The target is a DUF559 domain-containing protein from the bacterial candidate phyla. The binding site lies toward its C-terminal end, where a strand runs beside a helical surface, and the binder is a nanobody (VHH) of 113 residues. Every structure here, and every conclusion about binding, comes from computational prediction rather than measurement.

Target sequence: MTKIYARKDRKIIRNKLRQNMTKSETVFWKYAKRKNLGYLFRRQYSIGKYIVDFYCPALKLIIEIDGITHLDEDVYNNDVIRQKYLENLGHKILRFKSEEILLNLHAVLENLSIYLKEREKQLQTSASPLPSLRRSGTSS

Starting nanobody: DVQLQASGGGSVQAGGSLRLSCVASQNLSRFNLLGWYRQVPGSQRERVALIFGNAPLYAGSVEGRFTISRDNAKNSIYLQMNNLKPEDSAVYYCRAQTTRAYWGQGTQVTVSS

Predicted starting complex, target first:
């Protein structure tokens, strides 16, 4: 298994990025840390050559706040390459704008909780499409 | 307040395709959870597809056949439905959520064998 997660040199970089964490990332982390959302999240986590804002290993789920804008074609193209790389490793990527976190946190957290539970169900059934999918389709 | 106008339903034979549309009366970018639900008479509404931000999830019965998408420039949510089956027949409702949920009025999909 390749070591595409958490490397020593990336750990030093992660510590510096934590010091520059934006206000919206700080607010989100308050509610995500210590399994407060029902799953373990890590912040400023390395996956390959990229550092992601928040990562849930159990769900292969990346959360990014105030992602890259379309101000520059090169920045946009590099973000597309980054996203494809991470998705090819089997990750889902959720992107929030800072204003969603700062102005609408309660709804974001409620909706995120729904998504996390559905993602967990998806991963539990993805290795074998078993009859449990039929029972999941009947829940209200 | 926010209104959602659903359209694109109709009658189609099994194996056919339909594209549902849902137009929001306000800027769609303010909603971080969007979805499509369906209901047959006498049953509860069931979740068909979610999109949270730009990350879609599907019910197992429709995965690989249906695609949810959003177009913030057009204030629209879409459900592309391919390889339709008679059991897909239902009234389809779009939903948009922030602090409260808003529902479209529904659009009928009828798939004949």
């Amino acid at each position: 298994m390749t070591k595409i997660y958490a490397r020593k040199d990336r750990k030093i970089i992660r510590n510096k990025l934590r010091q520059n964490m934006t206000k919206s990332e700080t607010v989100f982390w308050k509610y995500a840390k210590r399994k407060n959302l029902g799953y373990l999240f890590r912040r400023q986590y390395s996956i390959g050559k990229y550092i992601v804002d928040f990562y849930c290993p159990a769900l292969k789920l990346i959360i990014e706040i105030d992602g890259i804008t379309h101000l520059d074609e090169d920045v946009y193209n590099n973000d597309v390459i980054r996203q494809k790389y991470l998705e090819n490793l089997g990750h889902k990527i959720l992107r929030f704008k800072s204003e969603e976190i700062l102005l609408n946190l309660h709804a974001v957290l409620e909706n995120l909780s729904i998504y996390l539970k559905e993602r967990e169900k998806q991963l539990q059934t993805s290795a074998s499409p078993l009859p449990s999918l039929r029972r999941s389709g009947t829940s209200s | 307040d926010v209104q959602l106008q659903a359209s694109g339903g109709g009658s189609v034979q099994a194996g056919g395709s339909l594209r549902l549309s849902c137009v929001a009366s306000q800027n769609l970018s303010r909603f971080n959870l969007l979805g499509w639900y369906r209901q047959v008479p006498g049953s509860q509404r069931e979740r068909v597809a979610l999109i949270f931000g730009n990350a879609p999830l599907y019910a197992g019965s429709v995965e690989g056949r249906f695609t949810i998408s959003r177009d913030n420039a057009k204030n629209s949510i879409y459900l592309q439905m391919n390889n339709l089956k008679p059991e897909d027949s239902a009234v389809y409702y779009c939903r948009a959520q922030t602090t409260r949920a808003y529902w479209g009025q529904g659009t009928q999909v009828t798939v004949s064998s």

Residues are numbered sequentially along each chain, not by an antibody scheme. Each step makes one mutation in the current lead, the best design so far, and is judged against it. The starting nanobody is the first lead.

What's the predicted binding verdict on F52R, in CDR2, where the phenylalanine rests against the target's L94, F96, N111, L112 and Y115? Unfavorable: weaker binding. The variant has no reliable modelled pose, but a likely reason is that arginine brings a charge into a largely hydrophobic patch.

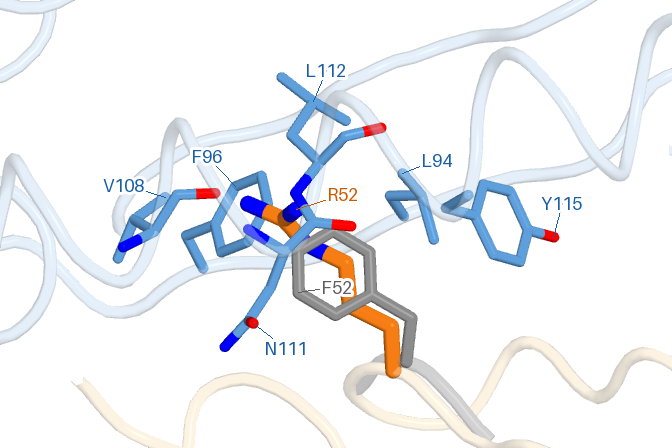
F52R, laid onto the earlier design's pose, beside target L94, F96, L112 and Y115, with the old side chain gray, the new one orange and target residues blue. Each close-up shows one of several predicted models, with close polar atoms joined by dashes; the description keeps to bonds found in a majority of the models.

Does L33A, which shortens a CDR1 leucine lying against the target's N111, leave binding intact? No, it is predicted to impair binding. The complex cannot be modelled with confidence. Alanine may simply be too short to reach the helix.

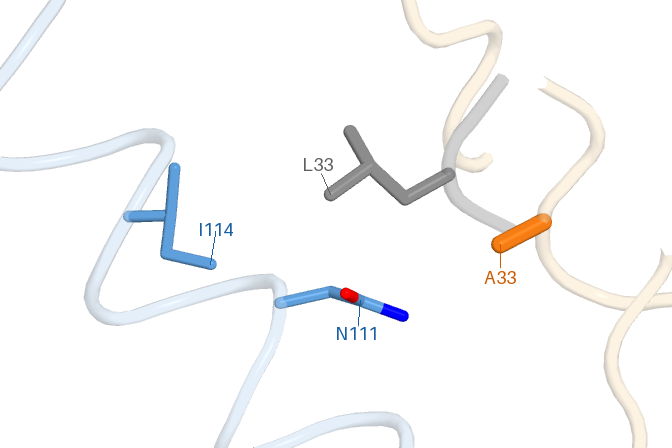
L33A, with target residues N111 and I114.

Should I expect a boost from F52S, which replaces the ring nestled among the target's L94, F96, N111, L112 and Y115? No, expect a decline. No dependable pose emerges. Small, polar serine would leave the patch mostly uncovered, so this failure and arginine's both suggest a need for nonpolar bulk.

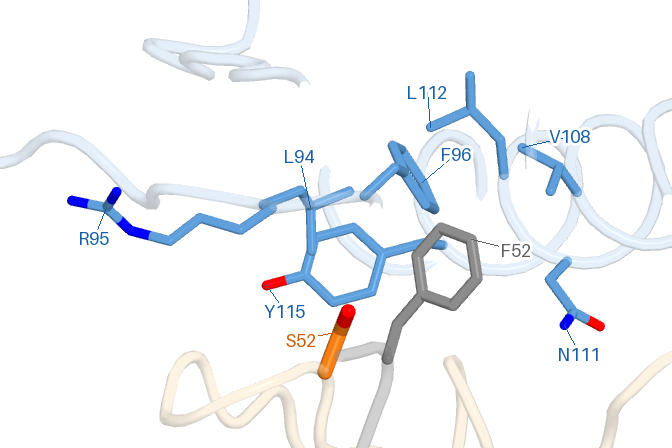
F52S, with target residues including L94, F96, L112 and Y115.

What's the verdict on P56T, at a CDR2 proline whose backbone hydrogen-bonds to the target's K92? Unfavorable: weaker binding is predicted, and the nanobody's placement becomes uncertain. Threonine can offer the same backbone carbonyl, so the loss may lie in proline's ring, which restricts the shape of the loop.

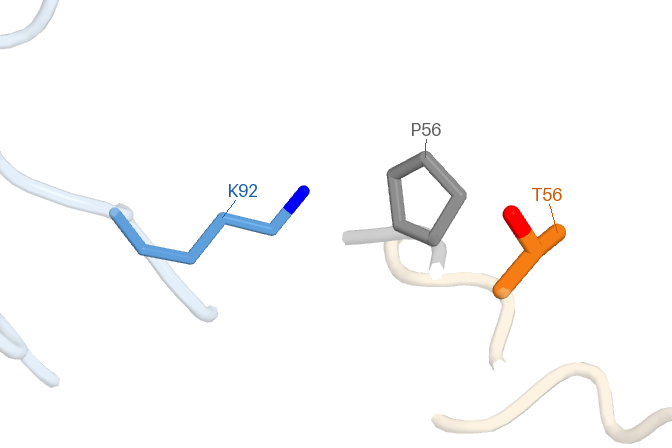
P56T, with target residue K92.

Does binding survive L33R, which puts arginine where leucine touches the target's N111? No, the prediction is that it suffers. Again there is no trustworthy pose to inspect. Together with alanine, this hints that the position suits a medium-sized nonpolar side chain.

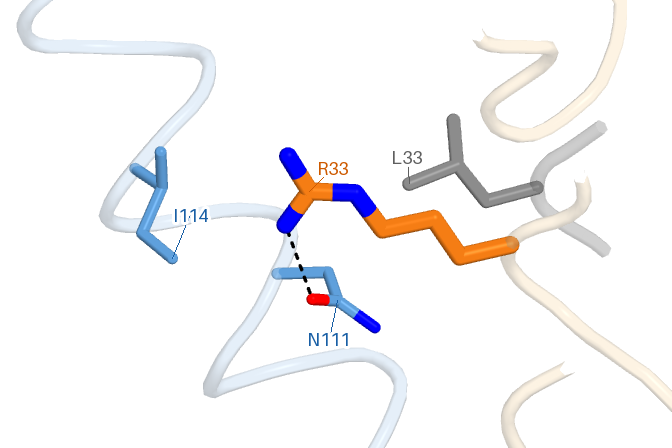
L33R, with target residues N111 and I114.

Should I expect G53N to boost binding, given that this CDR2 glycine makes no consistent contact with the target? Yes, a large boost is predicted, and this variant becomes the current lead. N53 hydrogen-bonds to the backbone of the target's R95 and to E100. The pose also shifts: the nanobody's L33 now reaches target I114, while its R47 and L50 lie against target E118. Asparagine's amide can both donate and accept hydrogen bonds, and it probably anchors the loop to the strand, though the contacts gained elsewhere may share the credit.

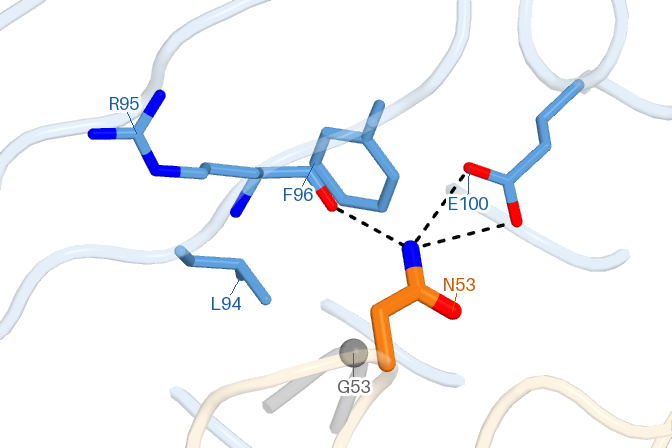
G53N, with target residues L94, R95, F96 and E100.

What's the verdict on L33R in this new lead, where the leucine touches the target's I114 as well as N111? Strongly unfavorable: much weaker predicted binding, with no credible pose. Arginine now fails in both backgrounds, plausibly because its long, charged side chain fits poorly where leucine sits snugly against the helix.

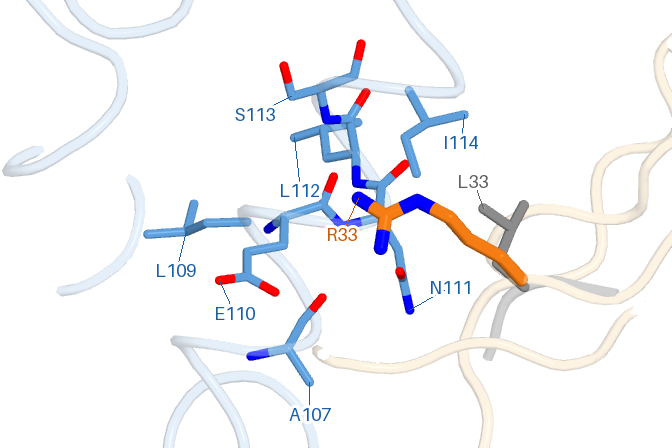
L33R, laid onto the earlier design's pose, with target residues including E110, N111 and I114.

Does N53I leave binding intact, when it replaces the asparagine bonded to the target's R95 backbone and E100? No, it severely impairs predicted binding. Isoleucine leans against target F96 and E100, but its side chain cannot form hydrogen bonds. Elsewhere, the nanobody loses the bond from its A55 backbone to target Y115 and that from its Q97 to target N111. Nonpolar contact seems a poor substitute for the polar anchor.

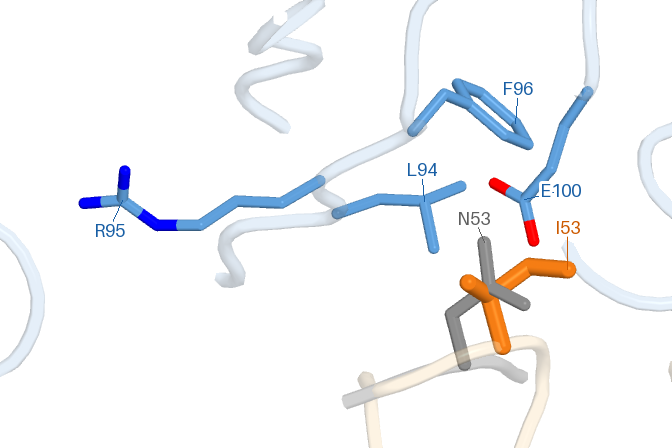
N53I, with target residues L94, R95, F96 and E100.

Should I expect a boost from P56N, at the proline whose backbone bonds to the target's K92? No, expect a steep decline. That bond survives, and the nanobody's N54 even gains one to the backbone of target I93. However, neighboring A55 loses its contact with target L94 and its backbone bond to Y115. Without proline, the loop may settle differently.

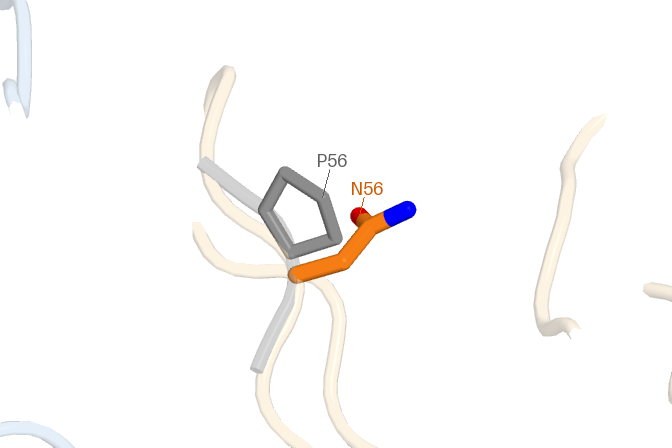
P56N, with no target residue close enough to be drawn.

What's the verdict on N32D, in CDR1, where the asparagine hydrogen-bonds to the target's N111? Strongly unfavorable: binding is predicted to be much weaker. The bond to N111 is gone, and the aspartate sits near the target's E100. Since the old and new side chains are almost the same size, repulsion between negative charges is the likely culprit.

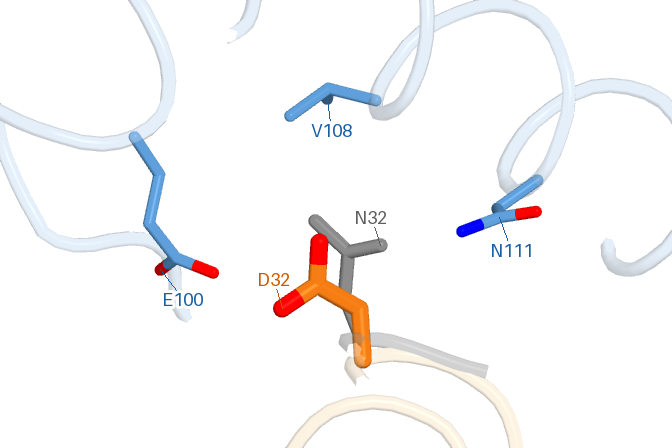
N32D, with target residues E100, V108 and N111.

Does N32L, which swaps that same hydrogen-bonding partner of target N111 for leucine, leave binding intact? Yes, and it improves predicted binding, so the current lead now carries N32L alongside G53N. Leucine settles against the target's A107, V108 and N111, and the backbone of the nanobody's T98 gains a hydrogen bond to N111. Covering the nonpolar alanine and valine apparently outweighs the lost side-chain bond, and leucine brings no charge toward E100.

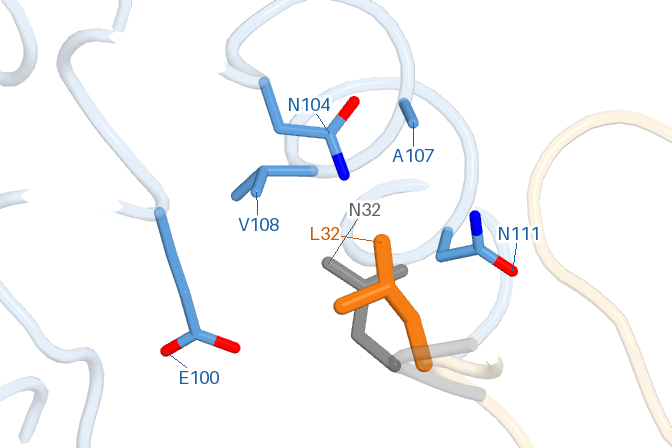
N32L, with target residues including A107, V108 and N111.

Should I expect N53D to boost binding, at the asparagine that links to the target's R95 backbone and E100? No, expect a sharp decline. The variant cannot be placed reliably on the target. Aspartate keeps asparagine's shape but lacks its donor group and would face E100 with a like charge. As with isoleucine, the missing hydrogen-bond donor may be decisive.

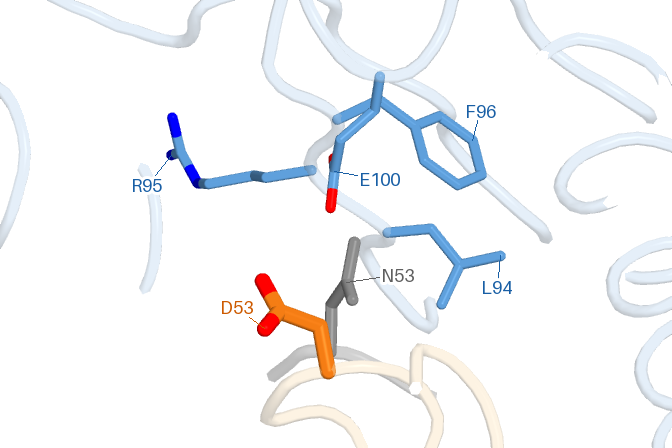
N53D, with target residues L94, R95, F96 and E100.

What's the verdict on T99R, at a CDR3 threonine that only grazes the target's A107 and E110? Indifferent: no real change in predicted binding, so the lead keeps its threonine. Arginine brushes the same residues and target N104, without forming a salt bridge to E110. The position seems too peripheral for the added charge to matter.

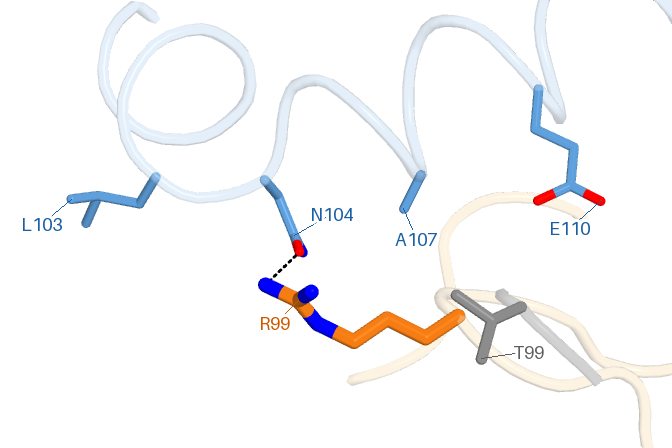
T99R, with target residues L103, N104, A107 and E110.

Does P56L leave binding intact, with leucine replacing the proline that bonds through its backbone to the target's K92? No, predicted binding is badly impaired. The K92 bond persists, but the nanobody's A55 backbone lets go of target Y115, and its Q97 loses the bond to target N111. Threonine, asparagine and leucine all do worse despite their different chemistry, which points to proline's hold on the loop's shape.

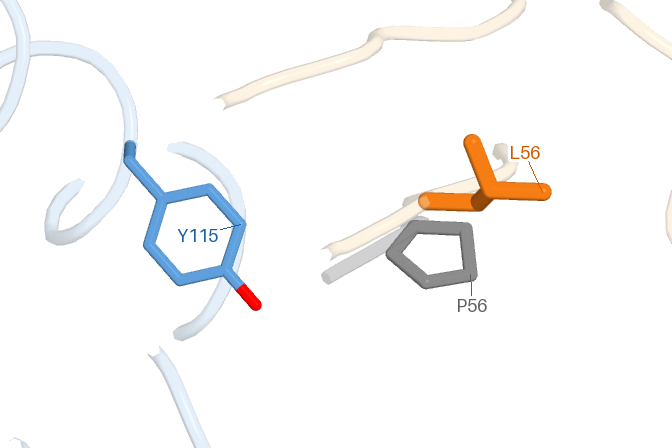
P56L, with target residue Y115.

Should I expect a boost from F52L, where the phenylalanine still contacts the target's L94, F96, N111, L112 and Y115? Yes, a boost is predicted, and F52L joins the current lead. Leucine keeps these contacts except for F96, and the nanobody's N54 gains a hydrogen bond to the backbone of target I93. Unlike arginine or serine, leucine preserves a nonpolar filling, and its smaller size may let the loop lie closer to the strand. The new bond is unlikely to be the whole explanation, since it also appears with P56N.

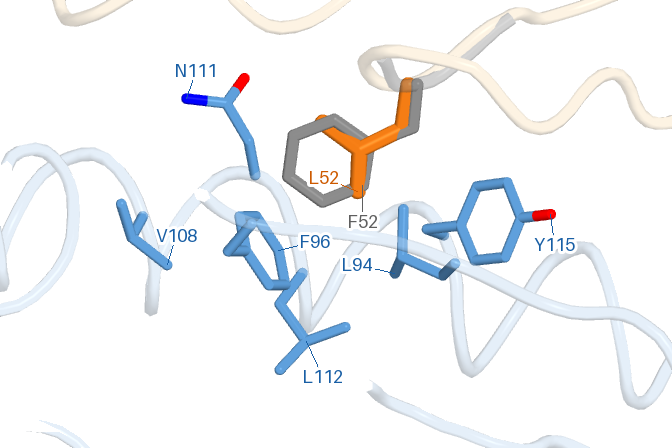
F52L, with target residues including L94, F96, L112 and Y115.

What's the verdict on L52V, which shortens the leucine now resting on the target's L94, N111, L112 and Y115? Strongly unfavorable: far weaker binding is predicted. Valine touches target L94, F96 and Y115 but no longer reaches N111 or L112. The nanobody's N54 also loses its contact with target R95 and its bonds to the I93 and R95 backbone. New contacts from nanobody L50 to target Y115, and from T99 to target A107, do not compensate. Valine is probably too short to span the gap between strand and helix.

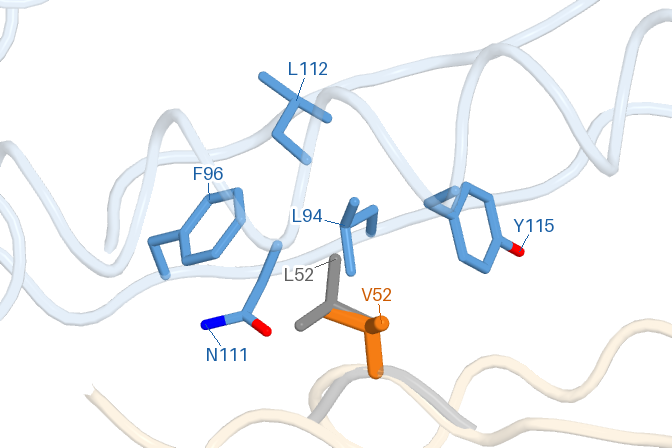
L52V, with target residues L94, F96, N111, L112 and Y115.

Which design comes out best overall? It is the one carrying N32L, F52L and G53N. Its interface is modelled with confidence, and it is predicted to bind far better than the starting nanobody.

Final nanobody: DVQLQASGGGSVQAGGSLRLSCVASQNLSRFLLLGWYRQVPGSQRERVALILNNAPLYAGSVEGRFTISRDNAKNSIYLQMNNLKPEDSAVYYCRAQTTRAYWGQGTQVTVSS

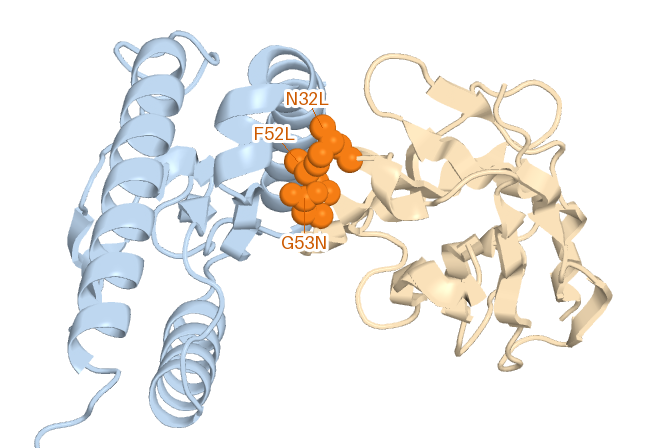
The whole final complex, with the target pale blue, the nanobody pale orange and the side chains that differ from the start shown as orange spheres.

So what does this target want from a binder? The predictions favor nonpolar side chains of the right size against the helical surface and hydrogen bonds along the strand, with CDR2 carrying much of the interface. At nanobody position 52, leucine is the best fit tried for the patch around target L94, L112 and Y115, ahead of phenylalanine. Position 53 favors asparagine, a neutral amide that bonds to the target's R95 backbone and E100. Position 56 favors proline, apparently for loop shape. In CDR1, leucine is favored at 32, over target A107 and V108, and at 33, against N111 and I114.

Other modelled contacts go untested by mutation. The nanobody's N54 bonds to the target strand, A55 and L57 lie against target Y115, Q97 and T98 bond to target N111, and framework R47 forms a salt bridge with target E118.

The predictions argue against aspartate at nanobody position 32 or 53, near the target's E100, and against isoleucine at 53. They also disfavor arginine at 33 or 52, side chains as small as alanine at 33 or serine and valine at 52, and every replacement tried for P56. Arginine at the peripheral position 99 is tolerated but brings no predicted gain.